Sequence changes in a minibinder against a DUF7508 domain

The target was a DUF7508 domain-containing protein from Alphaproteobacteria.

Target sequence: MSGLGIREAWRPFNQEAISELSAVLGVYEIGNSTGETLRIGYAGGRSLFGLRSELVDLLNASVPDGCCFRVECNMQYMSRWKELLMDHVARHGSIPPLNPPEDATNIGQLGQRVRGEQL

Starting binder sequence: GKSPEYLYVIAKDKNGNEYDYKEALKIVLNADIPEIKKQPELVARRTIKVYLKAAKKLGKKEIIKILEEALKLHDKYGYDEEYDDEFESEVFLQ

Structure prediction before any mutation:
């Protein structure tokens, strides 16, 4: 299977695992306990401490128990983030459920979401 | 979210021991320095500047040199220059 997604294995979404991250630029995914993607985001130049601080910011969000995360260091984080979102929409018909709704507007997929089917 | 909790949460060691803010900052700074030295383009200019301020407060002269070199490389090559410079100014006013 040709993988466009993040290649790193899922890790438990908790303080201990997040504390092992470095302050690098990149993209991340949050998944539920069954491996379904709930959110795709990035840590860019506006992040205080890269991927580590972006995920700390999410730690107290209303995320279901048993979530996991995975990351990819990438200085081209905006292009990579859009690629991951577009791939997700192509597979599932919408952006991930915990993404801000504005993210669909940023990739121009609002009208296509209704007709997007799993391929 | 710019609260000190970032430093607190990410400053636990493998045994779960918590550190005060200054110790937490030392731990976080030391953890990221190898990455900044090896590949400064993968760490935001803003992050490097925050660490430089902390390293100067802590008197960590060797770390200061590493961070200043990383900033010089950002200045020279402009990795994410325009976006970082604009946002950097706004963040430090907050």
């Amino acid at each position: 299977m040709s993988g466009l997604g993040i290649r790193e294995a899922w890790r438990p979404f908790n303080q201990e695992a997040i504390s092992e991250l470095s302050a690098v630029l990149g993209v991340y995914e949050i998944g539920n306990s069954t491996g379904e993607t709930l959110r795709i985001g990035y840590a860019g130049g506006r992040s205080l401490f890269g991927l580590r601080s972006e995920l700390v910011d999410l730690l107290n969000a209303s995320v279901p128990d048993g979530c996991c995360f995975r990351v990819e260091c990438n200085m081209q984080y905006m292009s990579r983030w859009k690629e991951l979102l577009m791939d997700h929409v192509a597979r599932h018909g919408s952006i991930p459920p915990l993404n801000p709704p504005e993210d669909a507007t940023n990739i121009g997929q609002l009208g296509q979401r209704v007709r997007g089917e799993q391929l | 979210g710019k609260s000190p909790e970032y430093l607190y949460v990410i400053a636990k060691d493998k045994n779960g021991n918590e550190y005060d803010y200054k110790e937490a900052l030392k731990i976080v700074l030391n953890a990221d320095i190898p990455e900044i030295k090896k590949q400064p383009e993968l760490v935001a200019r803003r992050t490097i500047k925050v660490y430089l301020k902390a390293a100067k407060k802590l008197g960590k002269k060797e770390i200061i040199k590493i961070l200043e070199e990383a900033l010089k490389l950002h200045d020279k090559y402009g990795y994410d220059e325009e976006y970082d410079d604009e946002f950097e100014s706004e963040v430090f006013l907050q």

All structures and effects on binding described here were predicted by computation, and none was measured.

1. The first design combined I10->V/F87->D. In the starting binder, the strand residue I10 lay against target R52, and the loop residue F87 against target R46. The design was predicted to bind much more weakly. Neither replacement kept a persistent contact, suggesting that shorter side chains could not reach the arginines, even when aspartate offered a complementary charge. The starting binder remained the current lead.

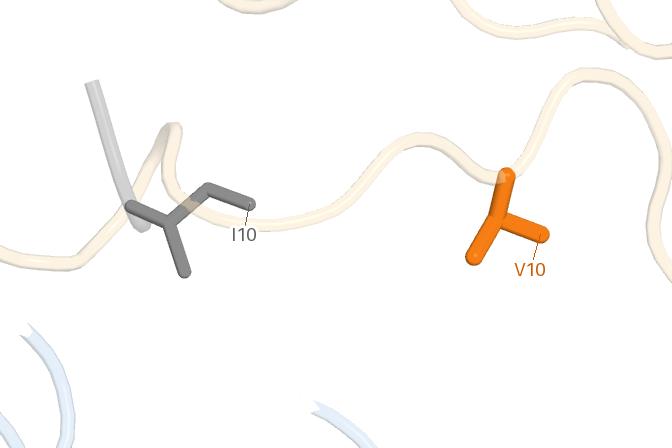
I10->V, with the old binder overlaid on the new pose and no target residue near enough to draw; close-ups show old side chains in gray, new ones in orange and target residues in blue. The close-ups each come from a single predicted structure, whose polar contacts are dashed; the text follows the consensus of the predictions, so the two can differ.

2. L42->W/T47->F altered two hydrogen-bonding sites. The binder's loop residue L42 paired backbone to backbone with target L25 and touched C73 and M75, while T47, in helix 2, bonded to the backbone of target L48 and touched F49. The pair was predicted to destabilize the complex severely. No reliable binding geometry emerged. The aromatic rings may have been too bulky, and phenylalanine lacks threonine's hydroxyl.

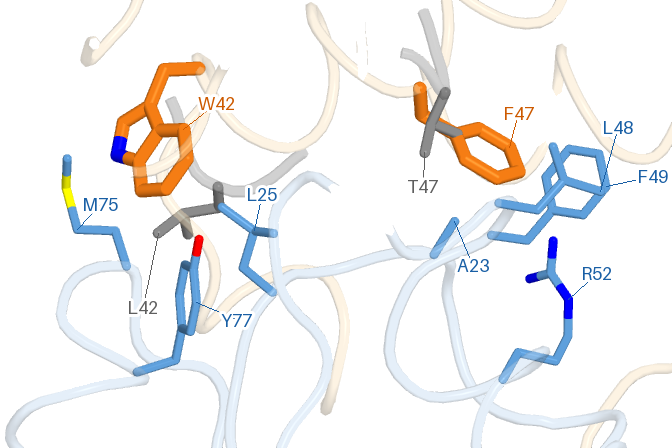
L42->W/T47->F overlaid on the earlier pose, near target L25, L48, F49 and M75.

3. D32->L/F87->W replaced the phenylalanine beside target R46 and a helix 1 aspartate that formed a salt bridge with target R52 and a hydrogen bond to the A23 backbone. Predicted binding was much weaker, and the binder could not be placed with confidence. Leucine can make neither polar interaction, a plausible cause, although the larger tryptophan may have contributed.

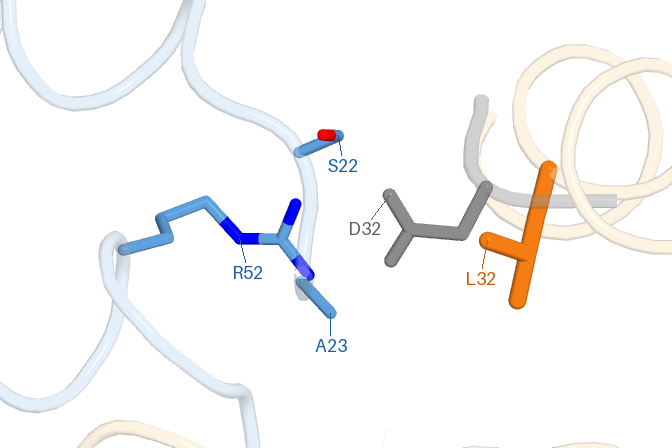
D32->L overlaid on the earlier pose, near target S22, A23 and R52.

4. D20->H/N30->Q changed binder residues in strand 2 and helix 1, neither in regular contact with the target. This design was predicted to bind much more tightly and became the current lead. The new residues also stayed off the interface, but the pose shifted, bringing binder V9 onto target L48 and binder Y21 onto L48 and F49. Better burial of this hydrophobic patch may account for the gain, though the contacts do not explain how the mutations caused the shift.

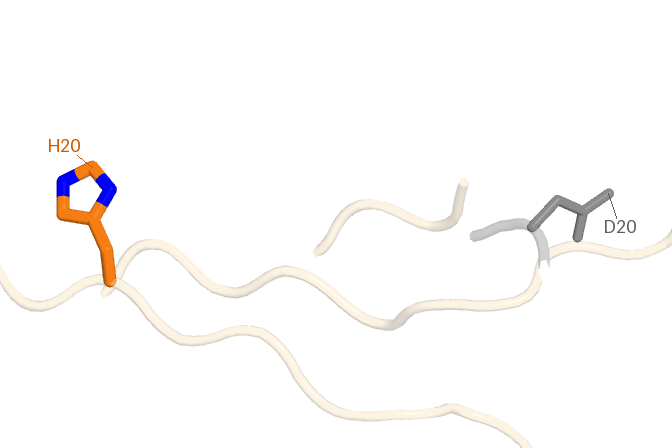
D20->H, with the old binder overlaid on the new pose and no target residue near enough to draw.

5. In the current lead, E23 of strand 2 touched target F49 and formed a salt bridge with R52, while L42 touched target V24 and bonded to L25. E23->L/L42->F was predicted to destabilize the complex. F42 kept the backbone bond and met target C73 and M75. L23 still reached target F49, but the salt bridge was gone, as were the contacts of binder L7 and V9 with the hydrophobic patch. Either loss could have mattered.

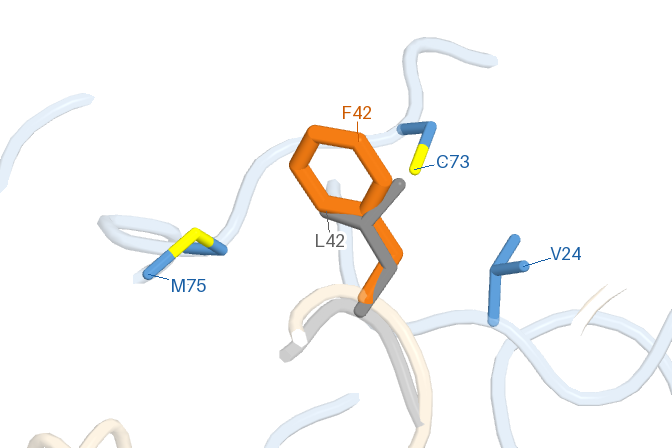
L42->F with target V24, C73 and M75.

6. I27->L/E41->Q exchanged a helix 1 residue resting on target S19 and R52 and a loop residue resting on target M75. Predicted binding was essentially unchanged, and the current lead was retained. Both replacements kept the same partners, suggesting that the contact with M75 did not require a negative charge.

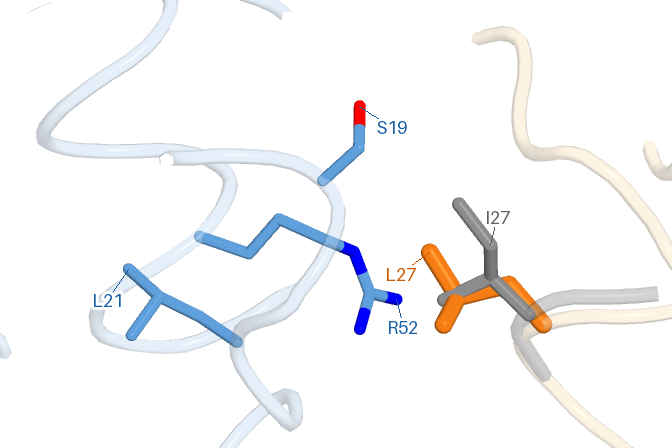
I27->L with target S19, L21 and R52.

7. E35->D/R46->Q modified one residue in each of two binder helices, E35 touching target V24 and R46 touching target L48. The predicted stability of the complex stayed about the same, so neither mutation was kept. D35 hydrogen-bonded to target S22 and Q46 to the backbone of target G45, but binder I27 lost its contacts. Gains and losses may have cancelled.

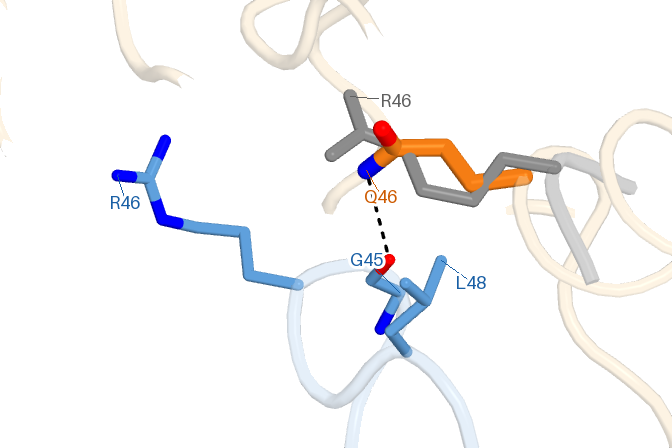
Binder R46->Q with target G45, R46 and L48.

8. A31->L/E35->V lay in helix 1, where A31 only grazed target S22 and E35 touched target V24. The pair was predicted to stabilize the complex and joined D20->H/N30->Q in the current lead. L31 reached target E20, while V35 only brushed S22 and V24. Elsewhere, binder E81 settled against target Q76 and Y77 and bonded to the M78 backbone. Leucine's longer reach may have helped, but its contribution was not isolated.

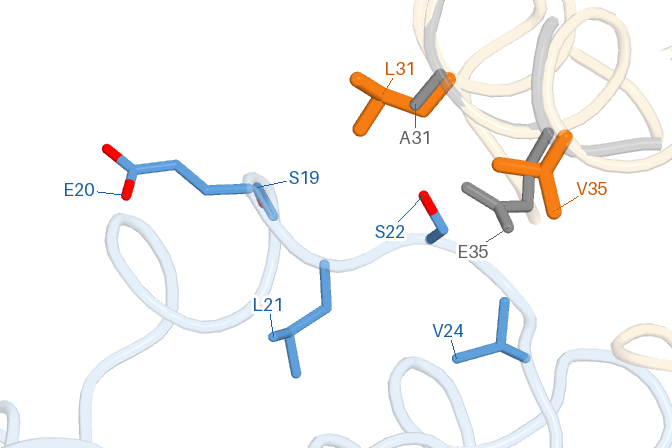
A31->L/E35->V with target S19, E20, L21, S22 and V24.

9. A44->W/T47->M replaced a loop alanine lying against target G45 and the threonine bonded to the target L48 backbone. The design was predicted to bind far more weakly. W44 spread across target L25, G44, G45, L48 and Y77, and M47 touched target A23 and F49. However, the hydrogen bonds previously made by binder R46, T47 and Y51 disappeared, so the added bulk probably disturbed the seating of helix 2.

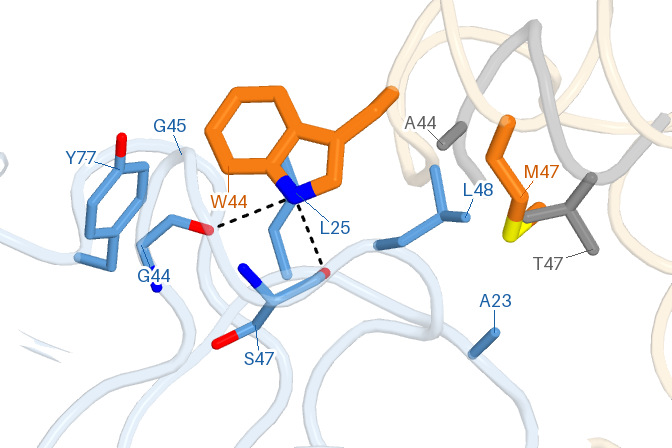
A44->W/T47->M with target A23, L25, G44, G45, L48 and Y77.

10. L42->E/Y51->R introduced two charges. Binder L42 had bonded to target L25 and touched C73, and Y51, in helix 2, had rested on target F49 and hydrogen-bonded to R52. Strong destabilization was predicted, with no dependable arrangement of the two chains. Glutamate may have been costly to bury at a nonpolar site, and arginine may have been repelled by target R52.

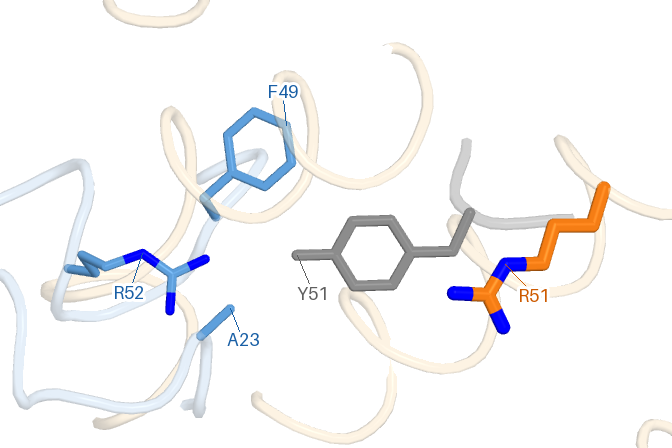
Y51->R overlaid on the earlier pose, near target A23, F49 and R52.

11. I27->L/L42->I swapped isomers at binder positions touching target R52 (I27) and target L25 and C73 (L42). Predicted binding was comparable to that of the current lead, which stayed in place. L27 remained on target R52, while I42 preserved both contacts and added target V24. Position 42 thus appeared to tolerate another aliphatic residue of the same size.

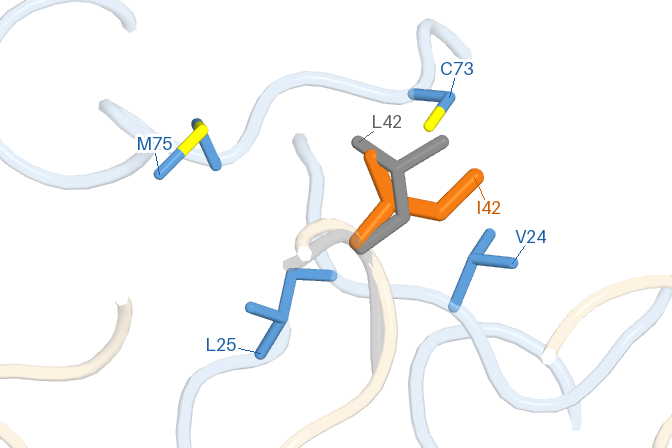
L42->I with target V24, L25, C73 and M75.

12. Y83->H/D84->N affected binder loop residues that only skimmed target G45 and R46, respectively. No appreciable change in stability was predicted, and the pair was not carried forward. H83 made no lasting contact, whereas N84 touched target G45, consistent with a peripheral role for both positions.

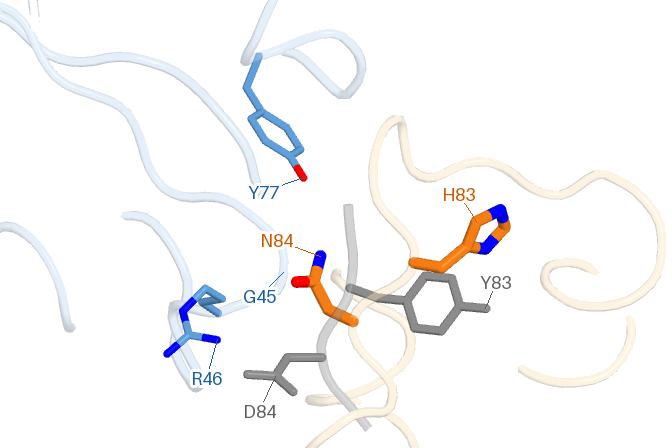
Y83->H/D84->N with target G45, R46 and Y77.

13. L31->Y/V43->N replaced the leucine on target E20 and a loop valine loosely adjoining target A23, V24 and L25. This design was predicted to bind more weakly. N43 bonded to the target A23 backbone, but Y31 made no sustained contact. Binder R46 and T47 also lost their packing against target L48, and binder R46 approached the like-charged target R46. These changes apparently outweighed the new bond.

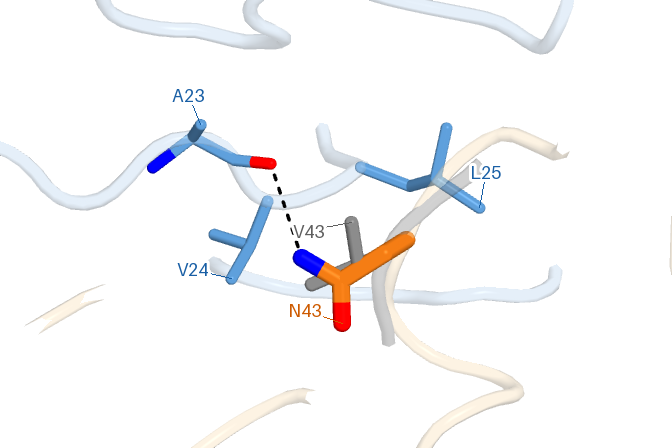
V43->N with target A23, V24 and L25.

14. A44->W/E81->F changed the alanine beside target G45 and the loop glutamate that engaged target Q76, Y77 and M78. The mutations were predicted to destabilize the complex. F81 lost its hold on the target, while W44 covered target L25, G44, G45 and Y77. As in design 9, binder R46 and Y51 lost hydrogen bonds and V50 left target L48, suggesting that tryptophan at position 44 displaced helix 2.

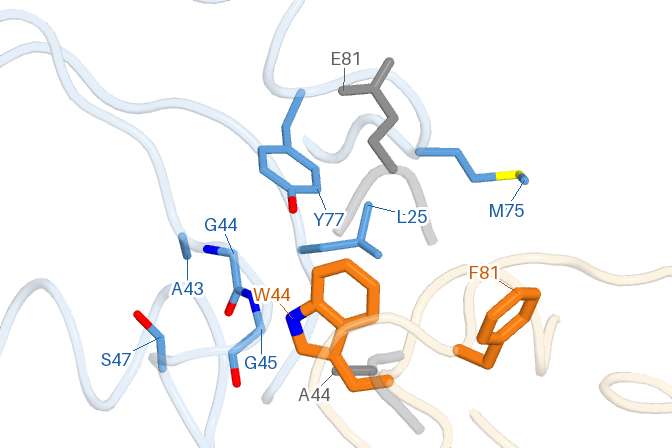
A44->W/E81->F with target L25, G44, G45, M75 and Y77.

15. Y21->R/E41->Q substituted the strand 2 tyrosine covering target L48 and F49 and the glutamate on target M75. Much weaker binding was predicted. Q41 kept its contact, but R21 had no consistent partner, and the pose shifted, taking binder L7, V9 and E23 off the hydrophobic patch. Since E41->Q had been tolerated in design 6, exchanging the aromatic ring for a charge was the likelier cause.

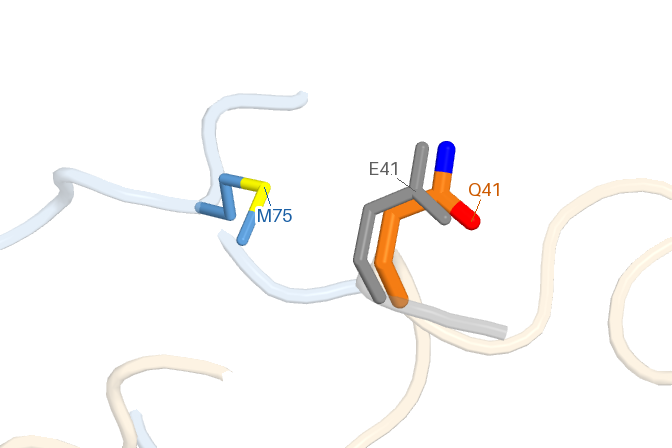
E41->Q with target M75.

16. L31->M/E41->I altered the binder's contacts with target E20 and M75, respectively. The design was predicted to destabilize the complex markedly. I41 stayed on target M75, but M31 only brushed target S19, L21, S22 and R52. The binder moved, separating L7 from target F49, and V9 and Y21 from target L48. That lost packing probably mattered, although the mutation responsible could not be identified.

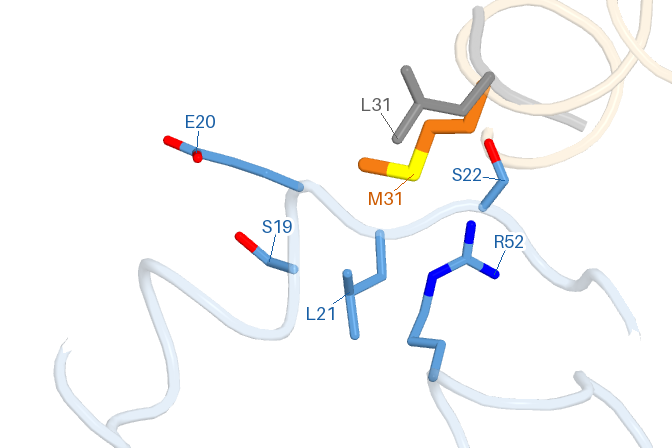
L31->M with target S19, E20, L21, S22 and R52.

17. E41->D/Y51->R shortened the side chain on target M75 and replaced the tyrosine that touched target F49 and bonded to R52. It was predicted to bind more weakly than the current lead. D41 still touched target M75 and R51 still touched F49, but the hydrogen bond gave way to two neighboring positive charges. Repulsion from target R52 would fit both designs containing R51.

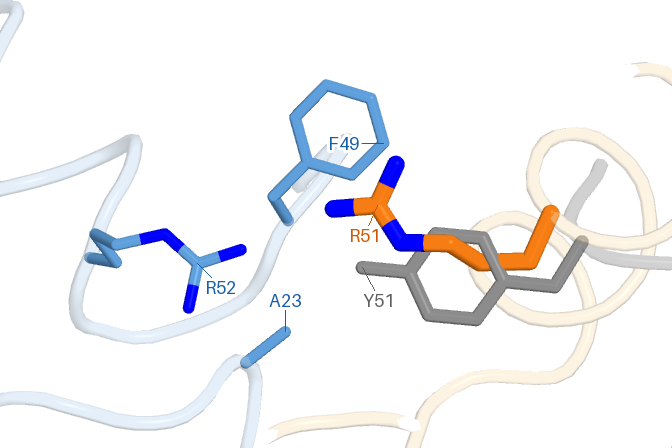
Y51->R with target A23, F49 and R52.

The best design overall was design 8, carrying D20->H/N30->Q/A31->L/E35->V. It was predicted, with a confidently modelled interface, to bind much more tightly than the starting binder.

Final binder sequence: GKSPEYLYVIAKDKNGNEYHYKEALKIVLQLDIPVIKKQPELVARRTIKVYLKAAKKLGKKEIIKILEEALKLHDKYGYDEEYDDEFESEVFLQ

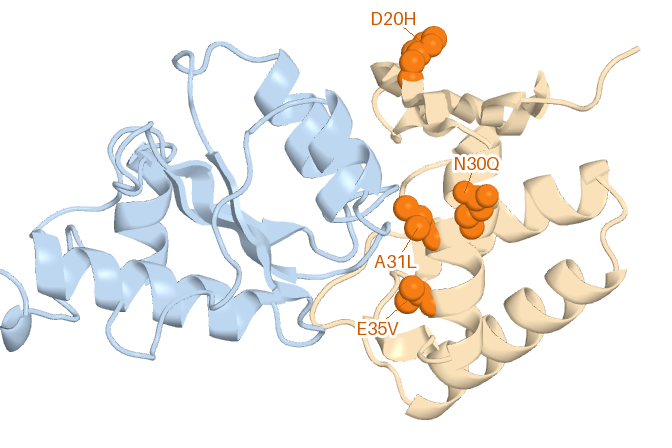
The final complex, with the target in pale blue, the binder in pale orange and side chains differing from the start as orange spheres.

Because mutations were always paired, preferences at single positions remain inferences. The predictions favored covering target L48 and F49 with nonpolar and aromatic side chains, supplied by binder L7, V9, Y21, V50 and Y51. Around target R52, they favored acidic residues at binder positions 23 and 32, leucine or isoleucine at 27, and tyrosine at 51. Along the target's loops, they favored leucine or isoleucine at binder position 42, a small residue at 44 and threonine at 47, preserving hydrogen bonds to the backbones of target L25 and L48. Binder L31 on target E20, E81 on target Q76 to M78, and F87 on target R46 completed the preferred interface, while positions 41, 83 and 84 accepted some polar substitutions. The predictions argued against bulky residues at binder positions 42, 44 and 47, charges at 21 and 42, and a positive charge facing target R52.